# Changing a minibinder against a SEC-C domain-containing protein

The surface covered by this 72-residue minibinder was mostly helical, mixing aromatic side chains with charged ones. It belonged to a SEC-C domain-containing protein from Eubacteriales. All structures and binding effects here came from computation, not experiment.

Target sequence: MSYYQDWTIKSENVENEQLYRAYVQRYYDLEKAAYDKILSEYPNNKELLVGTAKEMADKFGFPYSEMEVFVGFLDGIKNSLNNTLVVDEIVDDTPIELDIDYKKLYLNMLDAKADWLYKLSSWNQVFDQETMDSLKQEFRQSNMAHSDKVGRNDPCPCGSGKKYKKCCINK

Starting binder: MEKEIERLFEKLERFPADIRAIFKLVDLIEKVEDKEAKKRYQDRMMEILKKMDDISNDHRMVVVMRLYRLFD

The predicted pose of the binder on its target:
């Protein structure tokens, strides 16, 4: 079983709610610590962001017994990178580079409503307050513009009760 | 507030992948002061999360984090 498959099984196991909540909390504790380390060492974090999966997990503070959680972290950051990261087949010796777009990372944390991440004080190492205020304004303006659009999975405006992609988009 | 919560739950019964409605519900449920009502809403949201086919793991986990305030 790959780390990504193990992550998927464990992170989708919602049937035992107490274990699920404990797993989710553990994931975000590790993720928050990893992001805090990355941000706190900026701009001198290059060695942290390149290495094998096992080396990187160790540097970020993911115990080896929780490598599937580290792969979950990689899955979460992948859309904030300038490079492509494929998480499905990661093994210990897989070379990884995290070429982070920090503006995109911050905007994605806002979009995810991840208060525990975008409120990290270590963001001040990366952006000054004026820049962070500008990014928050950019996010609010983008969110307002998107609220008027009908997505494929949104309720169809015709009132049929079907998703837009299964109703009016094809008619 | 409680009427809006019920309206959003009814909306999710018709459009289960509406992530914006889910996050709006989470924000409203957080503000519920009656502990028994809050627990009933949390349980109902968990049942919806269990059945959702189109939600990403990231979104499901964020919803749970916020629904139960598992962070400080």
């Amino acid at each position: 079983m790959s780390y990504y498959q193990d992550w998927t099984i464990k992170s989708e196991n919602v049937e035992n709610e107490q274990l699920y909540r404990a797993y989710v909390q553990r994931y975000y504790d590790l993720e928050k610590a990893a992001y805090d380390k990355i941000l706190s060492e900026y701009p001198n974090n290059k060695e942290l962001l390149v290495g094998t999966a096992k080396e990187m997990a160790d540097k970020f503070g993911f115990p080896y017994s929780e490598m599937e959680v580290f792969v979950g972290f990689l899955d979460g950051i992948k859309n904030s990178l300038n490079n492509t990261l494929v998480v499905d087949e990661i093994v210990d010796d897989t070379p990884i580079e995290l070429d982070i777009d920090y503006k995109k990372l911050y905007l994605n944390m806002l979009d995810a409503k991840a208060d525990w991440l975008y409120k990290l004080s270590s963001w001040n190492q990366v952006f000054d307050q004026e820049t962070m205020d500008s990014l928050k304004q950019e996010f609010r303006q983008s969110n307002m513009a998107h609220s008027d659009k009908v997505g494929r999975n949104d309720p169809c405006p015709c009132g049929s009760g079907k998703k837009y992609k299964k109703c009016c988009i094809n008619k | 507030m409680e009427k809006e919560i019920e309206r959003l739950f009814e909306k999710l019964e018709r459009f289960p992948a509406d992530i914006r409605a889910i996050f709006k519900l989470v924000d409203l449920i957080e503000k519920v002061e009656d502990k028994e009502a809050k627990k009933r809403y949390q349980d109902r949201m968990m049942e919806i999360l269990k059945k959702m086919d189109d939600i990403s793991n990231d979104h499901r986990m964020v919803v749970v984090m916020r629904l139960y305030r598992l962070f400080d």

Each candidate was built from and compared with the reference, the best design up to that point. Headings name changes to the binder, and the residues it touched belong to the target.

## Lysine 50 to serine, arginine 66 to valine

In the binder's third helix, Lys50 lay against target Val14 and formed a salt bridge with Glu17. Arg66, in the fourth, touched Lys113 and Trp116 and hydrogen-bonded to the Lys113 backbone. Predicted binding was much weaker, with no reliable placement of the binder. Both replacements were short and uncharged, so either may have lost necessary reach.

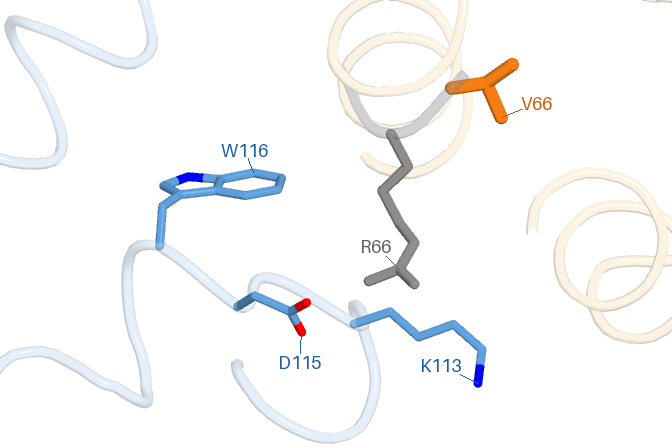
Arginine 66 to valine, overlaid on the earlier pose near Lys113 and Trp116, with the old side chain gray, the new orange and target residues blue. In every panel, a dashed line is a polar contact in that particular model; a bond that most other predictions lack is treated as absent in the text.

## Alanine 17 to tyrosine

The binder's Ala17 sat in a loop without a steady target contact. Tyrosine was predicted to diminish binding, and the pose became uncertain. Contacts did not explain this, though a large ring may have crowded the loop.

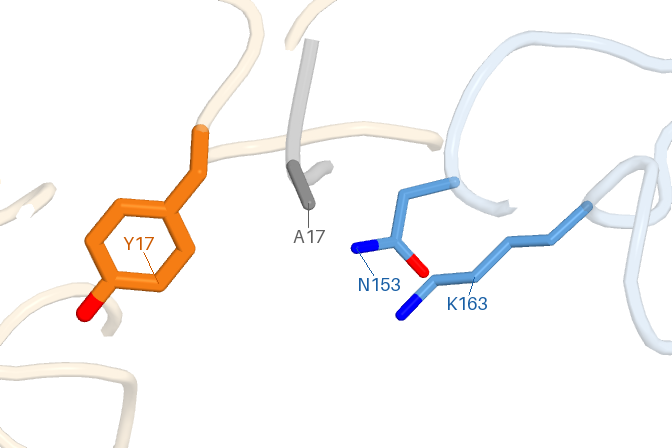
Alanine 17 to tyrosine, overlaid on the earlier pose near target Asn153 and Lys163.

## Lysine 50 to asparagine, aspartate 54 to asparagine

Lys50 met target Val14 and Glu17, while Asp54, in a loop, had no lasting partner. This candidate's predicted binding was far weaker. No dependable pose emerged. Losing the lysine's salt bridge was a plausible cause, although position 54 changed too.

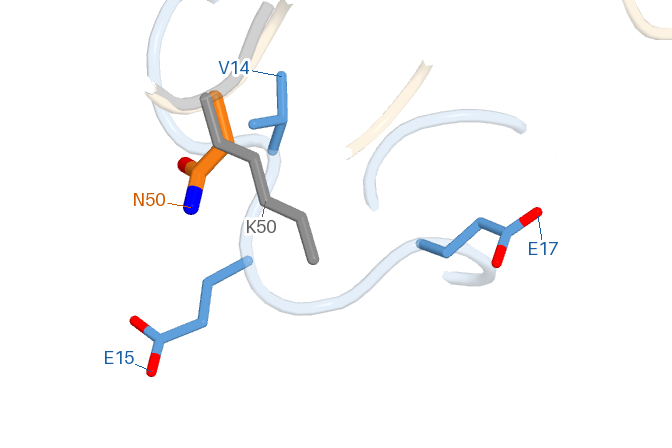
Lysine 50 to asparagine beside target Val14, Glu15 and Glu17.

## Arginine 60 to glutamate, valine 62 to leucine

On the fourth helix, Arg60 rested against target Tyr20, and Val62 grazed Tyr28, Ala112 and Trp116. Together the changes were predicted to diminish binding sharply, leaving the pose unresolved. Glutamate may have suited the aromatic ring less than arginine did, or leucine may have fitted poorly.

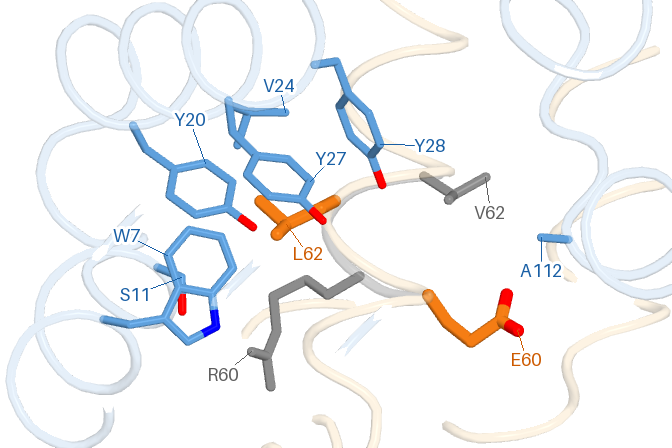
Arginine 60 to glutamate and valine 62 to leucine, overlaid on the earlier pose near target Tyr20, Tyr28 and Ala112.

## Phenylalanine 23 to methionine, methionine 46 to isoleucine

Phe23, in the second helix, leaned on target Lys113, and Met46, in the third, on Glu17. Predicted binding came out weaker, without a trustworthy pose. A flat ring can cover lysine's hydrocarbon stem, which flexible methionine perhaps did less well, but neither change was tested separately here.

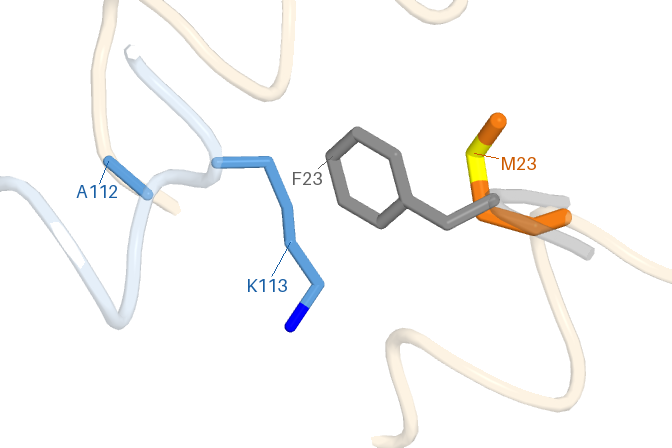
Phenylalanine 23 to methionine near target Ala112 and Lys113.

## Phenylalanine 15 to glutamate, arginine 20 to phenylalanine

The binder's loop residue Phe15 touched target Pro155, while its second-helix Arg20 brushed Asn143, His146 and Ser147. The pair was predicted to diminish binding. The binder could not be placed confidently, possibly because a charge now faced proline and a greasy ring faced polar groups.

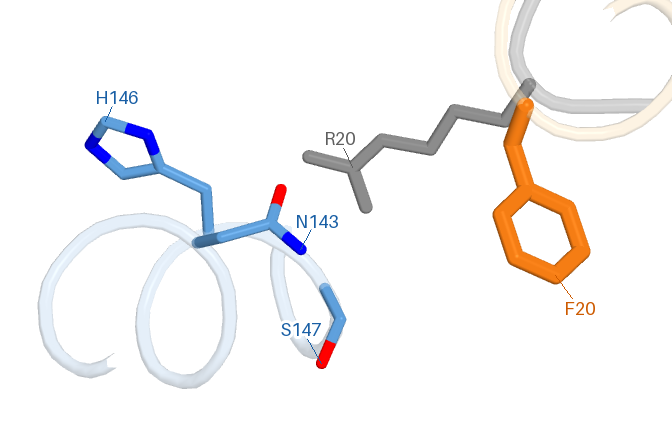
Arginine 20 to phenylalanine, overlaid on the earlier pose near target Asn143, His146 and Ser147.

## Methionine 46 to lysine, asparagine 57 to lysine

Met46 lay against target Glu17. Asn57, early in the fourth helix, hydrogen-bonded to Ser11 and touched Glu12. Predicted binding was stronger, and this candidate became the reference.

Lys57 formed a salt bridge with Glu12, while Lys46 only skimmed Glu17. The binder shifted: its His59 gained contacts with target Asp111 and Ala112, its Glu47 no longer sat close to Glu17, and its Lys50 stopped resting on Val14 and Glu17. Better charge matching on this acidic stretch probably helped.

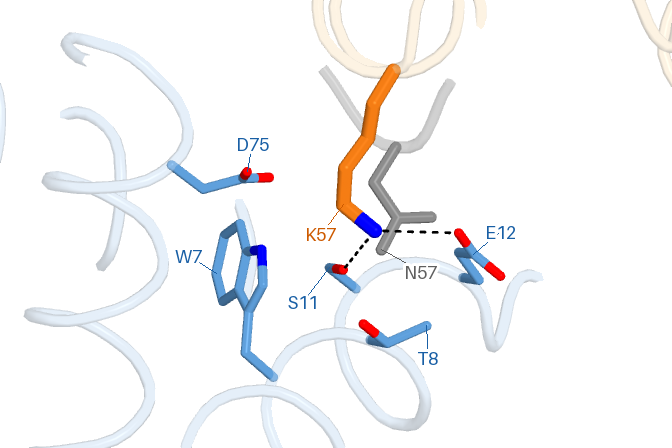
Asparagine 57 to lysine near target Ser11, Glu12 and Asp75.

## Phenylalanine 9 to glutamine, aspartate 58 to threonine, arginine 69 to alanine, phenylalanine 71 to leucine

First-helix Phe9 had no steady partner. On the fourth helix, Asp58 grazed target Gly76 and Ala112, Arg69 hydrogen-bonded to Gln25, and Phe71 brushed Glu17. The set was predicted to boost binding and was carried forward.

Thr58 and Ala69 made only glancing contact with Ala112 and Arg21, respectively, and Gln9 and Leu71 made no steady contact. Nothing in these contacts accounted for the gain.

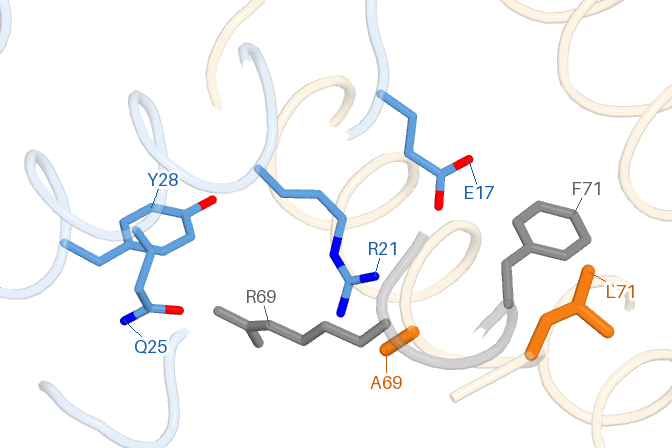
Arginine 69 to alanine and phenylalanine 71 to leucine near target Glu17, Arg21 and Gln25.

## Glutamine 42 to arginine, tyrosine 68 to phenylalanine

Third-helix Gln42 lacked a steady contact. Fourth-helix Tyr68 lay across target Glu17, Tyr20 and Arg21 and hydrogen-bonded to the Val14 backbone. With stronger predicted binding, this candidate took over as the reference.

Arg42 made a salt bridge with Glu17, a plausible source of the gain. Phe68 kept the ring contacts, lost the Val14 bond and bonded to Arg21 through its backbone. Elsewhere, the binder's Lys50 returned to Val14, and its Lys57 traded Glu12 for Tyr4.

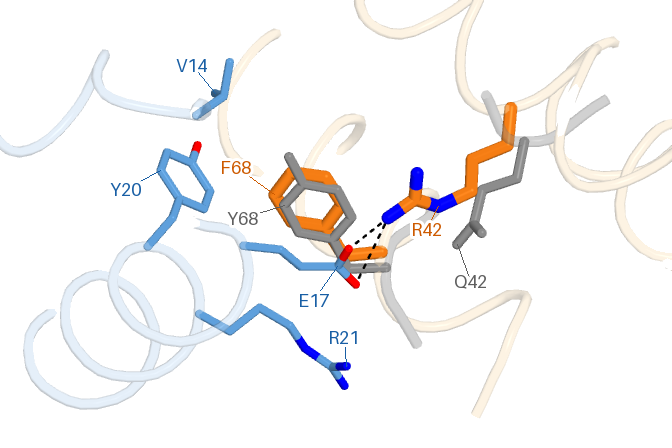
Glutamine 42 to arginine and tyrosine 68 to phenylalanine near target Glu17, Tyr20 and Arg21.

## Lysine 57 to leucine, phenylalanine 68 to arginine

Lys57 hydrogen-bonded to target Tyr4 and Thr8, and Phe68 covered Glu17, Tyr20 and Arg21. Predicted binding was much weaker, and no convincing pose remained. Leucine could not supply those bonds, and the new arginine may have been repelled by Arg21.

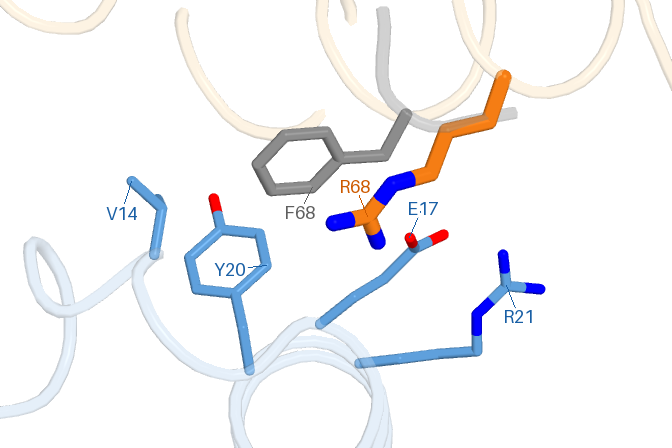
Phenylalanine 68 to arginine near target Glu17, Tyr20 and Arg21.

## Valine 62 to tyrosine, phenylalanine 68 to alanine

Val62 bonded through its backbone to target Tyr28, while Phe68 occupied the patch around Tyr20. Predicted binding was about the same, so the reference stayed.

In a shifted pose, Tyr62 touched Tyr28, Glu31, Ala112 and Trp116 and hydrogen-bonded to Glu31. Ala68 retained only the backbone bond to Arg21, and the binder's Arg42 lost its salt bridge. Gains and losses may have cancelled.

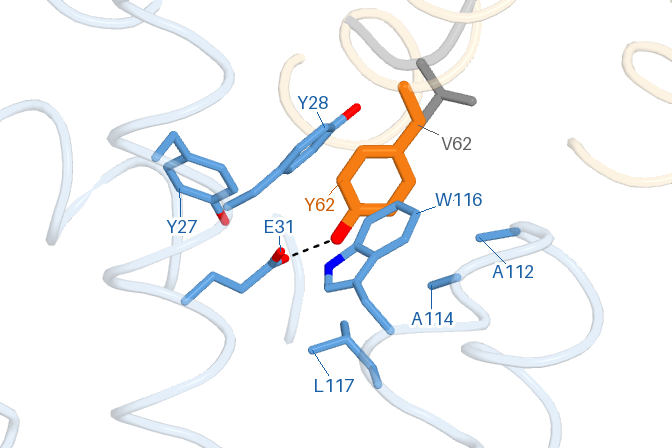
Valine 62 to tyrosine near target Tyr28, Glu31, Ala112 and Trp116.

## Threonine 58 to aspartate, phenylalanine 68 to tyrosine

Thr58 lightly touched target Gly76 and Ala112, and Phe68 lay on Glu17, Tyr20 and Arg21. Restoring the starting residues left predicted binding essentially level, and they were not kept.

Asp58 grazed Ala112, and Tyr68 regained its bond to Val14. The pose moved, taking the binder's Lys57 from Tyr4 and Thr8 to Trp7, Ser11 and Glu12. Apparently either arrangement served.

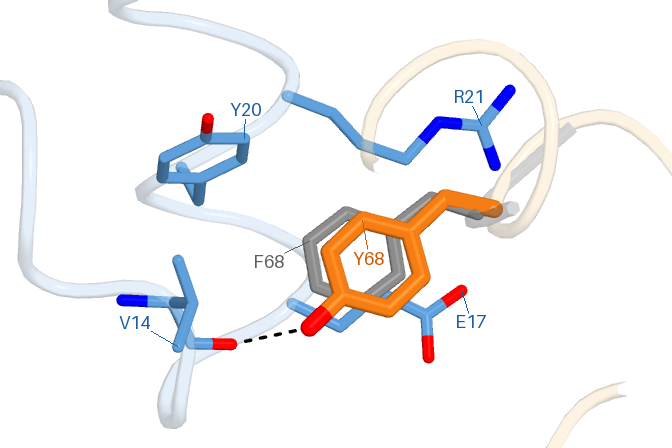
Phenylalanine 68 to tyrosine near target Val14, Tyr20 and Arg21.

## Phenylalanine 15 to lysine, methionine 61 to glycine, valine 64 to phenylalanine, phenylalanine 68 to alanine

Phe15 now had no steady contact. On the fourth helix, Met61 nestled among target Trp7, Val24, Tyr27 and Tyr28, while Val64 and Phe68 both touched Tyr20. The combination was predicted to diminish binding greatly.

The binder shifted. Lys15 found no partner, Phe64 touched Val14 and Tyr20, and Ala68 touched Glu17 and Arg21. Gly61 made only a backbone bond to Tyr28. Emptying that hydrophobic pocket with a helix-destabilizing residue was the likeliest cause, though unproven.

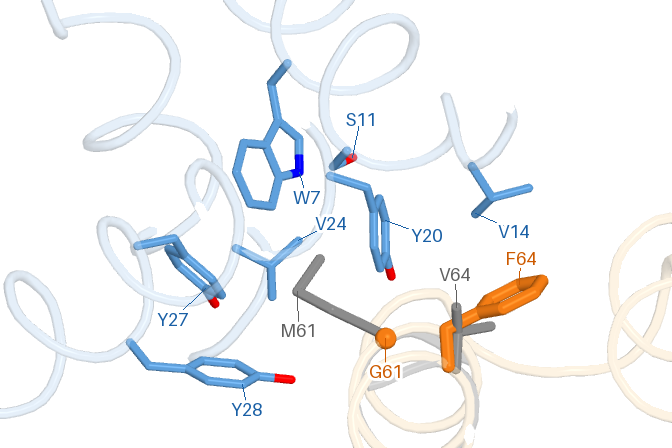
Methionine 61 to glycine and valine 64 to phenylalanine near target Trp7, Tyr20, Val24 and Tyr28.

## Phenylalanine 68 to tyrosine, alanine 69 to arginine

Phe68 spanned target Glu17, Tyr20 and Arg21, the last of which Ala69 just brushed. Predicted binding hardly moved, and the reference stood.

Tyr68 again bonded to the Val14 backbone. Arg69 hydrogen-bonded to Gln25 but brought its positive charge near Arg21, perhaps offsetting the benefit.

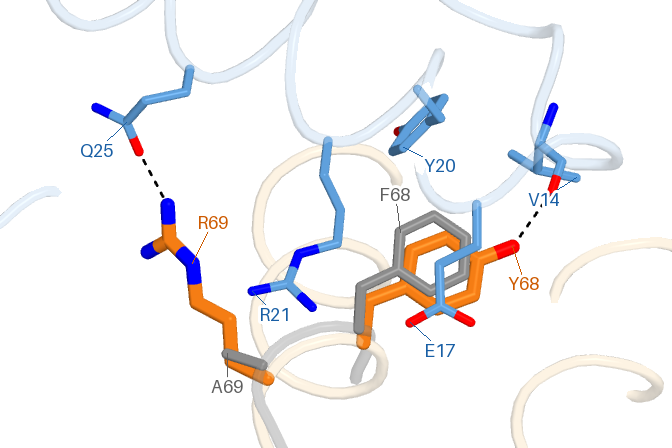
Phenylalanine 68 to tyrosine and alanine 69 to arginine near target Val14, Arg21 and Gln25.

## Phenylalanine 23 to lysine, lysine 50 to arginine, methionine 61 to isoleucine, arginine 66 to histidine

Phe23 rested on target Lys113, which Arg66 grazed. Lys50 touched Val14 and paired with Glu15, and Met61 filled the pocket beside Trp7. Predicted binding was far weaker, with no credible pose. Lysine facing Lys113, or branched isoleucine in methionine's pocket, could have been responsible, but the changes could not be separated.

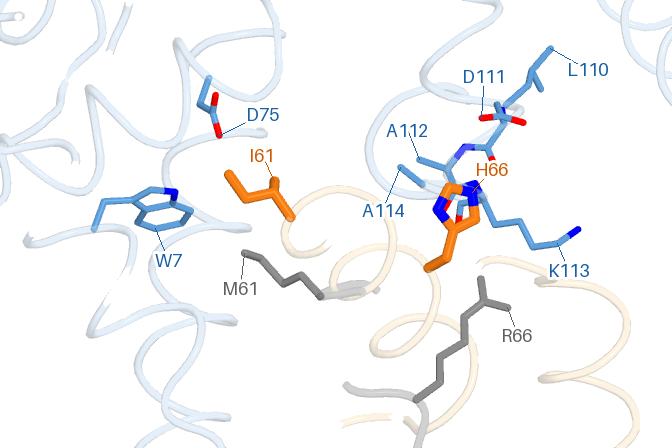
Methionine 61 to isoleucine and arginine 66 to histidine, overlaid on the earlier pose near target Trp7, Asp75 and Lys113.

## Lysine 46 to isoleucine

Lys46 made only marginal contact with target Val14. This single change was predicted to boost binding, giving a new reference.

Ile46 touched Val14 just as lightly, so contacts left the gain unexplained. Its success suggested that the earlier loss with isoleucine here came from the accompanying Met23, or from the different background.

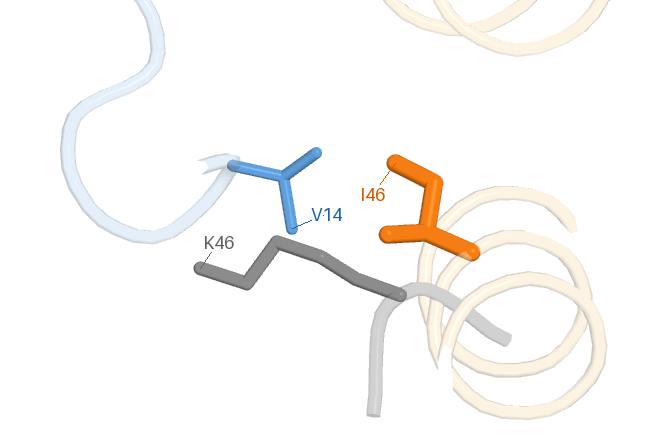
Lysine 46 to isoleucine beside target Val14.

## Arginine 20 to histidine, valine 64 to alanine

The binder's Arg20 lay against target Asn143 and bonded to its backbone, while Val64 touched target Tyr20. Predicted binding was roughly unchanged, and neither change was adopted.

His20 hydrogen-bonded to Asn143 and Ala64 still reached Tyr20, so the smaller residues seemed adequate, even though the binder's Lys57 lost Thr8 and its Met61 lost Tyr28.

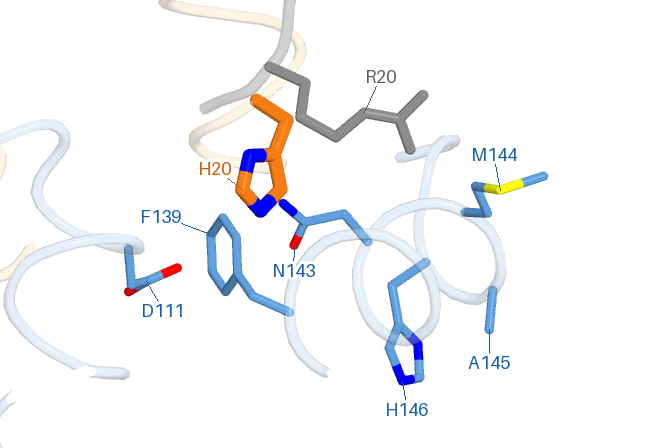
Arginine 20 to histidine near target Asn143 and His146.

## Lysine 57 to threonine

Lys57 donated hydrogen bonds to target Tyr4 and Thr8. Threonine made no clear difference to predicted binding, so lysine remained.

Thr57 settled against Trp7 as the pose shifted. The binder's Arg20 gained a bond to Asn143, while its His59 lost contacts with Asp111. A positive charge at 57 thus appeared dispensable in this background.

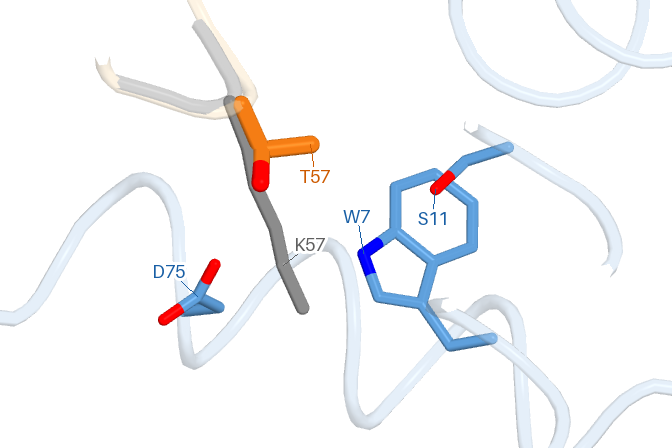
Lysine 57 to threonine near target Trp7, Ser11 and Asp75, with the old binder overlaid on the new pose.

## The best design and what the target wants

The best design was the candidate made by changing lysine 46 to isoleucine. Relative to the start it carried Gln9, Arg42, Ile46, Lys57, Thr58, Phe68, Ala69 and Leu71. Its predicted binding was much stronger, and its interface was modelled with confidence.

Final binder: MEKEIERLQEKLERFPADIRAIFKLVDLIEKVEDKEAKKRYRDRMIEILKKMDDISKTHRMVVVMRLFALLD

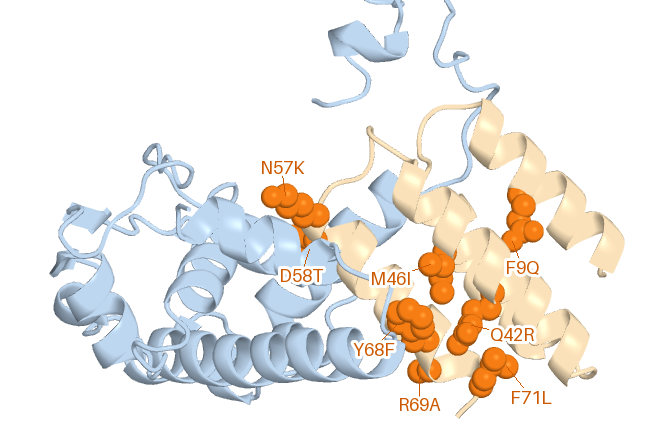
The final complex, with the target pale blue, the binder pale orange and side chains differing from the start as orange spheres.

The predictions favored a hydrophobic face on the binder's fourth helix: Met61 among target Trp7, Val24, Tyr27 and Tyr28, Met65 along the stretch from Tyr20 to Tyr28, and phenylalanine or tyrosine at 68 over Tyr20 and Arg21. Binder position 64 tolerated a small side chain.

Around that core, they favored binder Arg42 and Lys50 facing target Glu17 and Glu15, and binder Phe23 and Arg66 against Lys113. Binder His59 bonded to target Asp111, and binder Asp72 paired with Arg21. Polar residues suited binder positions 20 and 57, and isoleucine outperformed lysine at 46.

The predictions argued against tyrosine at binder position 17. Every candidate that replaced Phe23, Lys50, Arg60, Met61 or Arg66 also had weaker predicted binding, as did the one with arginine at 68. Those changes always came in groups, so they marked risks to avoid rather than individually established causes.